# An antibody Fv against a DUF3343 domain-containing protein

A helical tyrosine, touched by both antibody chains, was the most distinctive residue of the site on the target, a DUF3343 domain-containing protein from Eubacteriales. Nothing here rests on binding measurements; all structures and outcomes were computed. Residues are numbered sequentially along each chain, not by an antibody scheme.

Target sequence: MSECYLSLVSLTYAYKAKESLRRRGISCRIVYTPEHLHTRGCGYSVAVQGDCERAARVLRQDGIKILN

Starting design: VH: QVQLVQSGAEVKKPGASVKVSCKASGYTFTYYPLEWVRQAPRQGLEWMGEISALRGTTRLNQKFKDRVTMTRDTSTSTVYMELSSLRSEDTAVYYCARFEHGSGFDYWGQGTLVTVSS VL: DIVMTQTPLSLSVTPGQPASISCRSSQSLVHSDGYTFTYWYLHKPGQPPQLLIYEVSRRFSGVPDRFSGSGSGTDFTLKISRVEAEDVGVYYCMQSLNRLYTFGGGTKVEIK

Computed backbone of the complex, before any changes:
Amino acid sequence: MSECYLSLVSLTYAYKAKESLRRRGISCRIVYTPEHLHTRGCGYSVAVQGDCERAARVLRQDGIKILN
Amino acid sequence: QVQLVQSGAEVKKPGASVKVSCKASGYTFTYYPLEWVRQAPRQGLEWMGEISALRGTTRLNQKFKDRVTMTRDTSTSTVYMELSSLRSEDTAVYYCARFEHGSGFDYWGQGTLVTVSS
Amino acid sequence: DIVMTQTPLSLSVTPGQPASISCRSSQSLVHSDGYTFTYWYLHKPGQPPQLLIYEVSRRFSGVPDRFSGSGSGTDFTLKISRVEAEDVGVYYCMQSLNRLYTFGGGTKVEIK
């Protein structure tokens, strides 16, 4: 399984995303956003192993905007 | 298998400079900042500064800002810390460590002993 | 700078007995967004420091469940429910408010 990256508008939202995912048993790391993602945020993403679509749905359910 | 491997021990005279390297492997180098922390004999841990592996920009502890230079080389996944105008009080083990937002200094190098003696 | 004050300076513990280490900050560590990031590290002789606890109470990967962290505001505690021989070393708390990292002075834990 490869990592996927969900880009956030700020470091604060990266922390909120990490907590949102943790509550649903999804671990992640906060990284500088990989350059190939071309987002206009502050340069922070969560790196998720495995089911990226589930992670994205969790964040959207909690009202956390994903830039990519 | 994240690893941070540092250069070997150094012995220096007061007034000299020392440059310590820290080579990262087992992860994408540019995703995380790297930190430098030292420990003098009979002392605790002291944060010296941080370098962004992505941008090369630094944030330095005010105590060291006039004597510390930090650089990185993305082609070799290596960071460097140079401390100038060495004093005997700079005798310490110098560590590099990776910082992950949320979890902190999650992986550390093996340490580099720098001894400053006349 | 935020000063982190650890007590006690040293502990001598009978194997299998609990240990408790306190860390107090010179100001509240609660960020304006409500998060508190404090950490505990163990520095064993001859090894680099290792992360035990992050975000006040969360164990880092591979850390035994006998280690627990707690606290809020200015007061934080690391507990070892049953001290084992491999737990010997110096324990440090750390804070990262405003991304200026400061460590406590350390607590040496020994087996008696």
């Amino acid at each position: 399984m490869s990592e996927c990256y969900l880009s956030l508008v700020s470091l604060t939202y990266a922390y909120k995303a990490k907590e949102s995912l943790r509550r649903r048993g999804i671990s992640c790391r906060i990284v500088y956003t990989p350059e190939h993602l071309h987002t206009r945020g502050c340069g922070y993403s969560v790196a998720v192993q495995g089911d990226c679509e589930r992670a994205a749905r969790v964040l959207r359910q909690d009202g956390i905007k994903i830039l990519n | 298998q994240v690893q941070l491997v540092q250069s070997g021990a150094e012995v220096k005279k007061p007034g000299a400079s020392v440059k310590v390297s820290c080579k990262a492997s087992g992860y994408t180098f540019t995703y995380y900042p790297l930190e430098w922390v030292r420990q003098a004999p009979r002392q605790g841990l002291e944060w010296m500064g941080e370098i962004s592996a992505l941008r090369g920009t630094t944030r330095l502890n005010q105590k060291f800002k006039d004597r510390v230079t930090m650089t990185r080389d993305t082609s070799t996944s290596t960071v460097y810390m140079e401390l100038s105008s060495l004093r005997s009080e700079d005798t310490a083990v110098y560590y590099c460590a990776r910082f992950e937002h949320g979890s902190g200094f999650d992986y550390w190098g093996q340490g580099t002993l720098v001894t400053v003696s006349s | 700078d935020i000063v982190m004050t650890q007590t006690p300076l040293s502990l001598s513990v009978t194997p299998g007995q609990p240990a408790s280490i306190s860390c107090r900050s010179s100001q509240s560590l609660v960020h304006s967004d409500g998060y508190t990031f404090t950490y505990w590290y163990l520095h064993k002789p001859g090894q680099p420091p290792q992360l035990l606890i992050y975000e006040v109470s969360r164990r880092f990967s591979g850390v035994p469940d006998r280690f627990s962290g707690s606290g809020s505001g200015t007061d934080f505690t690391l507990k070892i429910s049953r001290v084992e021989a491999e737990d010997v070393g110096v324990y440090y708390c750390m804070q990262s408010l405003n991304r200026l990292y400061t460590f406590g002075g350390g607590t040496k834990v020994e087996i008696k």

In the starting model, CDR-H1 and CDR-H2 lay along the target strand from Arg29 to Tyr32. CDR-H3 and CDR-L1 met at the helical tyrosine, Tyr15, and CDR-L2 faced target Glu19 and Arg22.

## The helix face and the rim of the site

Trial 1 changed light-chain aspartate 33 to asparagine, which was predicted to stabilize the complex. Both side chains hydrogen-bonded to target Thr12 and rested against it, suggesting that the contact needed a polar group but no charge. Elsewhere, light-chain Arg99 gained a hydrogen bond to target Tyr44, and the backbone of heavy-chain His101 lost one to target Lys18. This variant became the current lead.

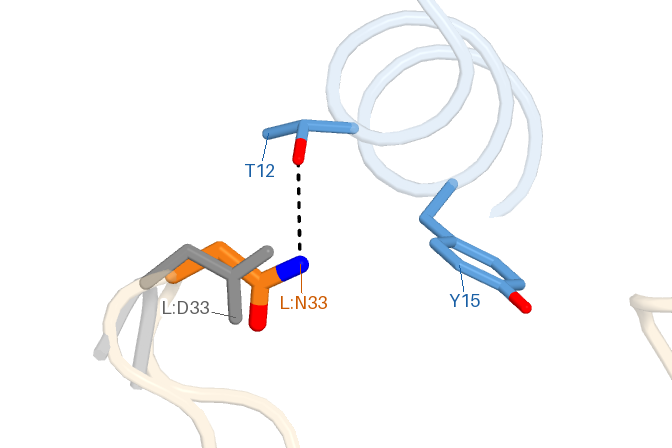
Light-chain aspartate 33 to asparagine beside target Thr12 and Tyr15, with the old side chain gray, the new one orange and target residues blue. Dashes in these pictures mark polar contacts in a single prediction; the discussion ignores those that don't recur across predictions.

In trial 2, the heavy-chain threonine 30 to phenylalanine variant was impaired in predicted binding. Either residue only grazed target Tyr32, so the ring added no real packing. Heavy-chain Ser52 lost contact with that tyrosine, and heavy-chain Arg98 came near the likewise positive target Arg29, either of which may have contributed.

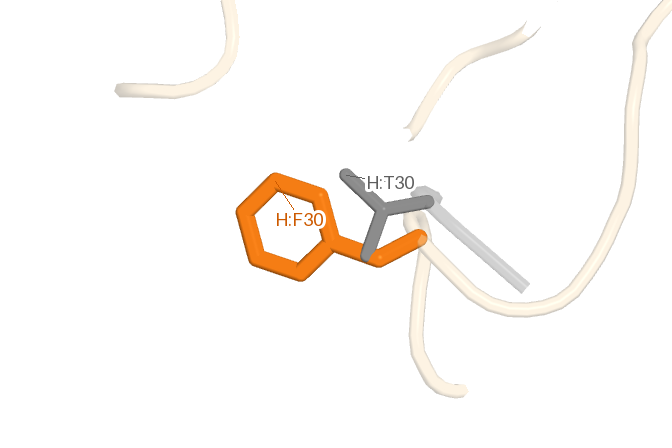
Heavy-chain threonine 30 to phenylalanine, with no target residue near enough to draw.

Trial 3, light-chain arginine 58 to aspartate, made binding weaker in the prediction. The arginine had lain against target Arg22 despite their like charges, and the aspartate formed a salt bridge with it. However, light-chain Asn33 and Arg99 lost their hydrogen bonds to target Thr12 and Tyr44, and light-chain Tyr35 left target Lys16. These losses may have outweighed the new charge pair.

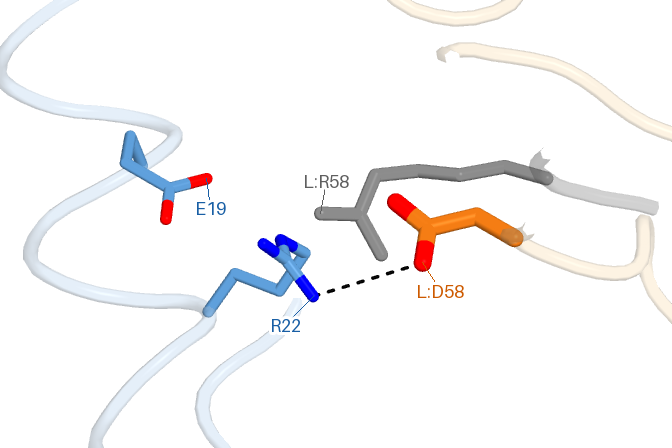
Light-chain arginine 58 to aspartate, with target Glu19 and Arg22.

## The strand beside CDR-H1

Trial 4 combined heavy-chain tyrosine 32 to phenylalanine with heavy-chain serine 52 to glutamate, and the computed outcome was a greatly destabilized complex. In the current lead, the tyrosine hydrogen-bonded to target Arg29 and touched Val31, while the serine sat against target Tyr32. The variant could not be placed reliably. A longer, charged side chain may have fitted poorly beside the target ring, but the edits were not separated.

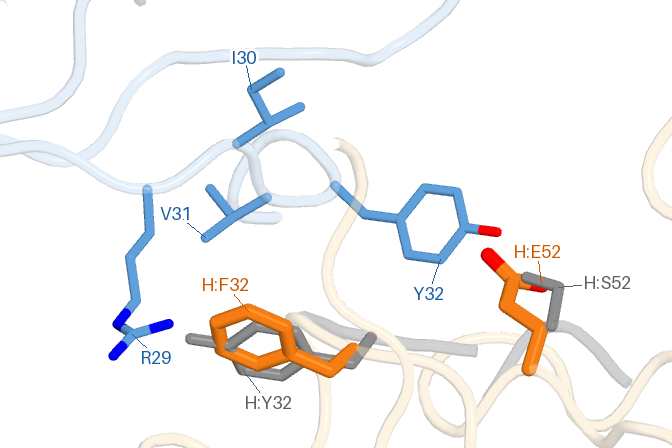
Heavy-chain tyrosine 32 to phenylalanine and serine 52 to glutamate, with target Arg29 through Tyr32.

For predicted binding, the heavy-chain threonine 30 to tyrosine variant of trial 5 was severely impaired. Threonine had brushed target Tyr32; tyrosine brushed both it and Glu35, and light-chain Tyr35 lost contact with target Lys16. These small changes did not explain so large a decline, although both aromatic replacements fared worse than threonine.

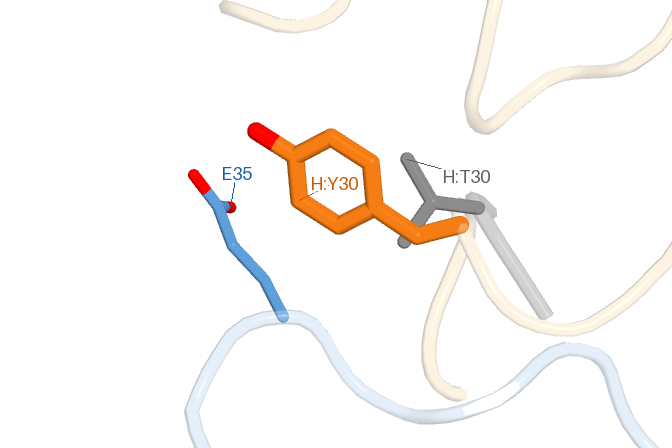
Heavy-chain threonine 30 to tyrosine, with target Glu35.

In trial 6, heavy-chain tyrosine 32 to asparagine was expected to make binding much weaker. No dependable model of the complex emerged. Asparagine can form hydrogen bonds, but it probably lacked the reach and flat surface with which tyrosine had met target Arg29 and Val31.

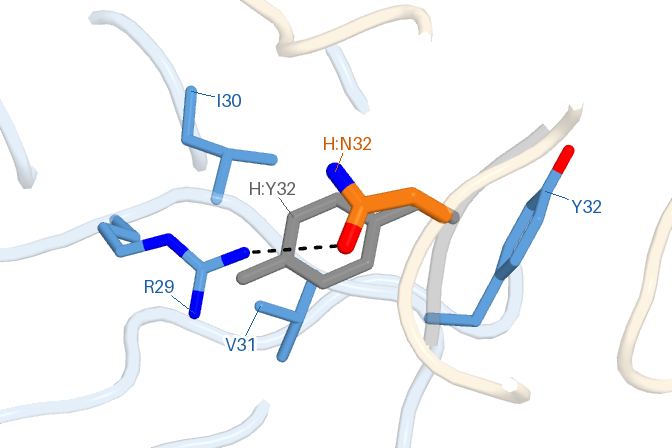
Heavy-chain tyrosine 32 to asparagine, with target Arg29 through Tyr32.

Trial 7 paired heavy-chain tyrosine 32 to phenylalanine with light-chain glutamate 55 to asparagine, and together they stabilized the modelled complex. Phenylalanine kept the contact with target Val31 and lay against Arg29 in place of the hydrogen bond. Asparagine made no lasting contact, but removed a negative charge near target Glu19.

Target Tyr15 also gained a hydrogen bond from the backbone of heavy-chain Gly102 and packing from light-chain Asn33. Meanwhile, heavy-chain Glu100 lost its salt bridge to target Lys18 and its hydrogen bond to the Ile30 backbone. Ring packing and reduced repulsion were both plausible contributors, and both edits passed into the current lead.

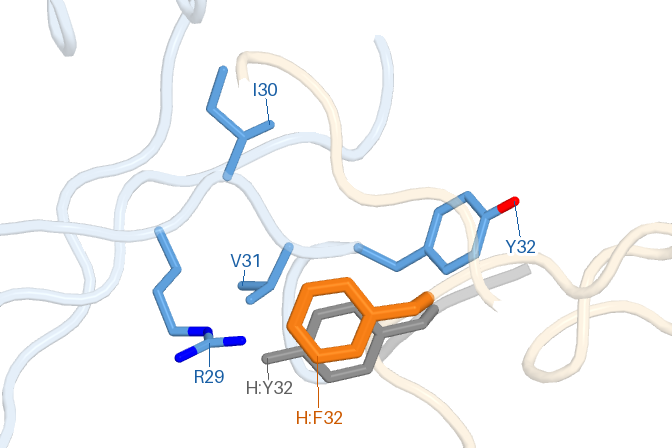
Heavy-chain tyrosine 32 to phenylalanine, with target Arg29 through Tyr32.

The trial 8 variant, heavy-chain tyrosine 31 to alanine with heavy-chain proline 33 to tyrosine, was greatly impaired in computed binding. The original tyrosine had hydrogen-bonded to target Tyr5, nestled among Tyr5, Val31 and Pro34, and paired its backbone with that of target Tyr32, against which the proline rested. The variant's position was uncertain, so lost packing and crowding by the new ring remained only possible explanations.

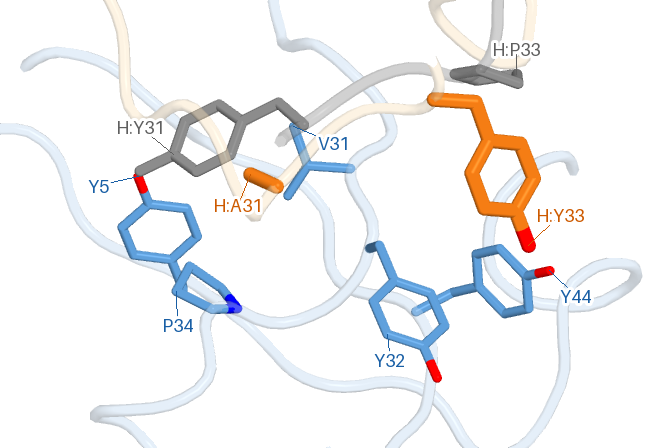
Heavy-chain tyrosine 31 to alanine and proline 33 to tyrosine, with target Tyr5, Val31, Tyr32, Pro34 and Tyr44.

## CDR-H3 and the flanking loops

Trial 9 joined heavy-chain histidine 101 to aspartate with heavy-chain aspartate 106 to tyrosine, making predicted binding much weaker. The histidine had lain among target Leu11, Tyr15 and Ile30 and hydrogen-bonded to Tyr15, whereas the original aspartate had no persistent target contact. No reliable arrangement was obtained. Burying a carboxylate in that largely nonpolar patch was probably costly, though the other edit may also have disturbed the loop.

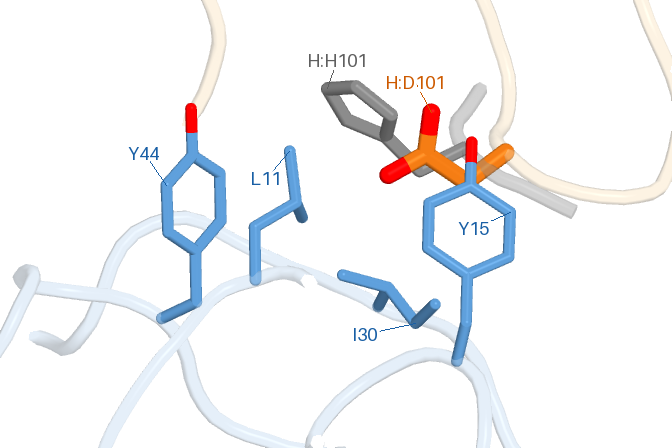
Heavy-chain histidine 101 to aspartate, laid onto the earlier design's pose, with target Leu11, Tyr15, Ile30 and Tyr44.

In trial 10, the predicted outcome of heavy-chain alanine 53 to proline with light-chain asparagine 55 to aspartate was a more stable complex. The contacts did not explain it: proline, like alanine, only skimmed target Tyr32, and neither light-chain residue engaged the target steadily. Proline may have stiffened CDR-H2 in a useful shape, but its share was not isolated. Both edits entered the current lead.

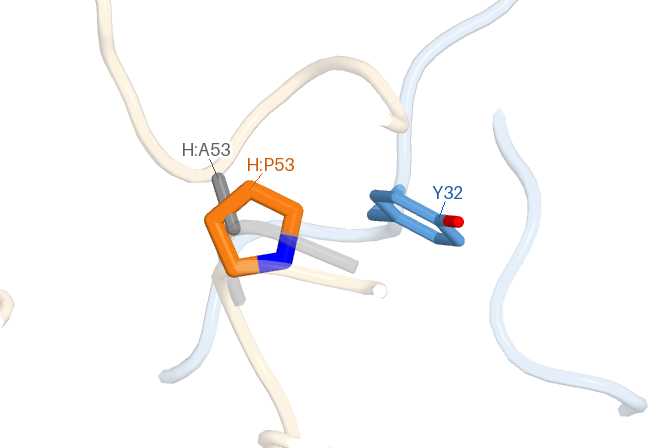
Heavy-chain alanine 53 to proline, with target Tyr32.

With heavy-chain glycine 102 to serine and light-chain arginine 99 to histidine, the trial 11 variant was sharply impaired in modelled binding. Serine touched target Tyr15 and Lys18 and hydrogen-bonded to the lysine, but glycine's backbone bond to Tyr15 disappeared. Histidine scarcely reached target Leu11, where arginine had packed while bonding to Tyr44. Heavy-chain Glu100 regained its bonds to target Lys18 and Ile30, apparently without compensating.

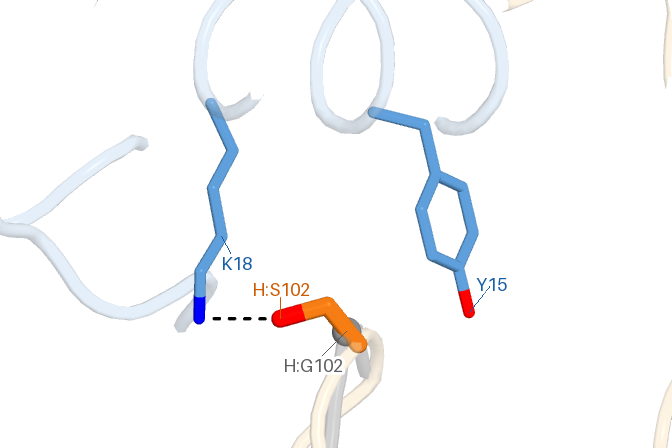
Heavy-chain glycine 102 to serine, with target Tyr15 and Lys18.

On the prediction for trial 12, heavy-chain histidine 101 to methionine made binding weaker. Methionine kept target Ile30 but exchanged packing against Leu11 and Tyr15 for Val31 and Tyr44, bonding to Tyr15 through its backbone instead. Heavy-chain Gly102 lost its own bond to that tyrosine. Hydrophobic bulk thus seemed an incomplete substitute for a polar ring.

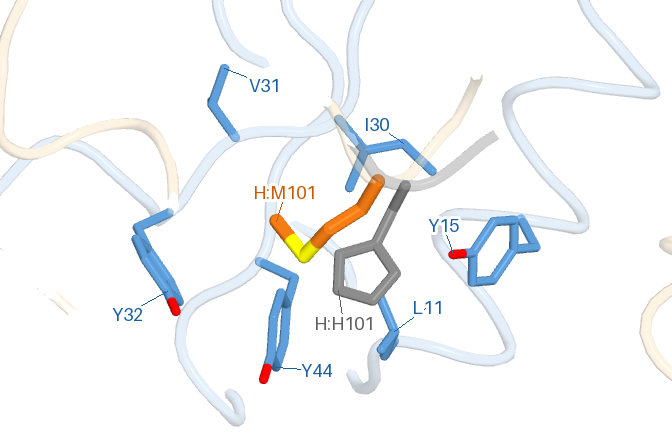
Heavy-chain histidine 101 to methionine, with target Leu11, Tyr15, Ile30, Val31, Tyr32 and Tyr44.

Trial 13 changed heavy-chain proline 53 to leucine, which destabilized the computed complex. Proline's faint touch on target Tyr32 was gone, as was the packing of heavy-chain Leu54 against that ring. This suggested that proline acted by positioning its neighbour.

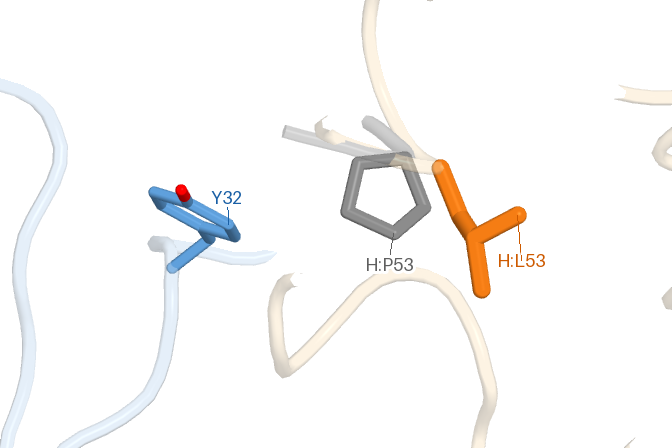
Heavy-chain proline 53 to leucine, with target Tyr32.

## Around the helical tyrosine

In trial 14, the variant carrying light-chain phenylalanine 37 to tryptophan and light-chain arginine 58 to aspartate was heavily impaired in predicted binding. Tryptophan met target Tyr15 as phenylalanine had. Aspartate held no steady contact, whereas arginine had formed a salt bridge with target Glu19 and lain against Arg22. New hydrogen bonds from CDR-L1 to target Thr12 and the Lys16 backbone did not rescue the variant. Given trial 3, losing the arginine probably contributed, while the tryptophan's effect remained unknown.

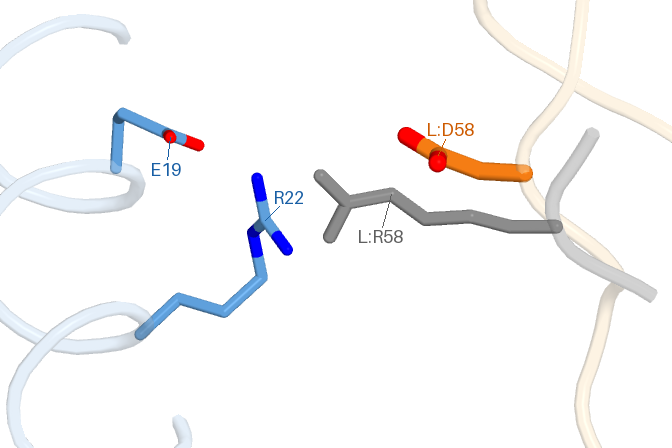
Light-chain arginine 58 to aspartate, with target Glu19 and Arg22.

Trial 15 combined heavy-chain phenylalanine 32 to tryptophan with heavy-chain histidine 101 to alanine, and was expected to make binding much weaker. Tryptophan retained the contacts with target Arg29 and Val31 and added a hydrogen bond to the Ile30 backbone. Alanine still touched target Tyr15 and Ile30, but lost Leu11 and the hydrogen bond to Tyr15. Heavy-chain Glu100 again recovered its bonds to target Lys18 and Ile30. Removal of the histidine was a plausible cause, though a cost from the larger ring could not be excluded.

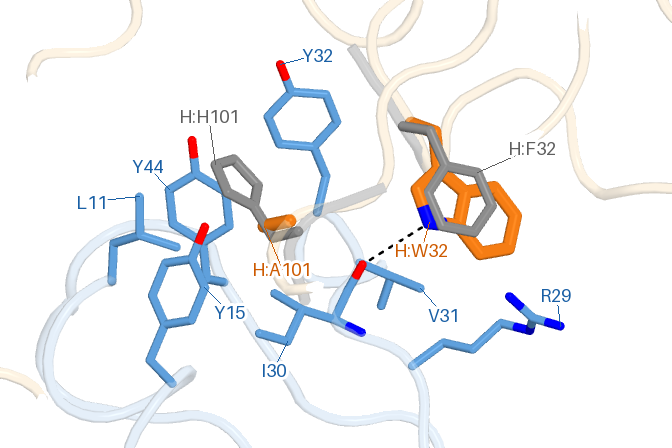
Heavy-chain histidine 101 to alanine and phenylalanine 32 to tryptophan, with target Leu11, Tyr15, Arg29 through Tyr32, and Tyr44.

## The interface as a whole

The best design was that of trial 10, with a confidently modelled interface and far better predicted binding than the start. It differed from the start by heavy-chain Phe32 and Pro53 and light-chain Asn33 and Asp55.

Final design: VH: QVQLVQSGAEVKKPGASVKVSCKASGYTFTYFPLEWVRQAPRQGLEWMGEISPLRGTTRLNQKFKDRVTMTRDTSTSTVYMELSSLRSEDTAVYYCARFEHGSGFDYWGQGTLVTVSS VL: DIVMTQTPLSLSVTPGQPASISCRSSQSLVHSNGYTFTYWYLHKPGQPPQLLIYDVSRRFSGVPDRFSGSGSGTDFTLKISRVEAEDVGVYYCMQSLNRLYTFGGGTKVEIK

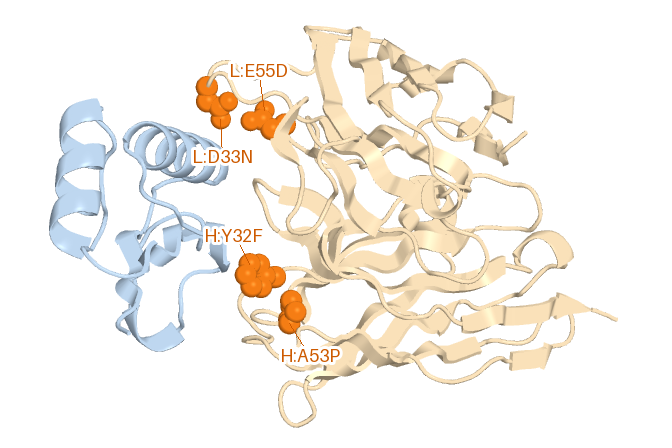
The final complex, with the target pale blue, the binder pale orange and side chains that differ from the start as orange spheres.

Along the target strand, the predictions favored aromatic rings at heavy-chain Tyr31 and Phe32, which covered target Val31 and its surroundings. Target Tyr32 was met by compact heavy-chain Pro33 and Ser52 and nonpolar Leu54, with Pro53 as a likely support. At the helix, they favored enclosing target Tyr15 with the polar ring of heavy-chain His101, the backbone of Gly102, and the neutral light-chain Asn33, Tyr35 and Phe37. Long, positive side chains completed the interface: light-chain Arg58 at target Glu19 and Arg22, and light-chain Arg99 at target Leu11 and Tyr44.

The predictions disfavored aromatics at heavy-chain position 30, loss of the ring at heavy-chain position 32, leucine at heavy-chain position 53, replacement of heavy-chain His101 and charge reversal at light-chain position 58. Several variants gained a salt bridge or hydrogen bond and still fared worse, so the predictions favored preserving the fit across both helix and strand over adding an isolated polar contact.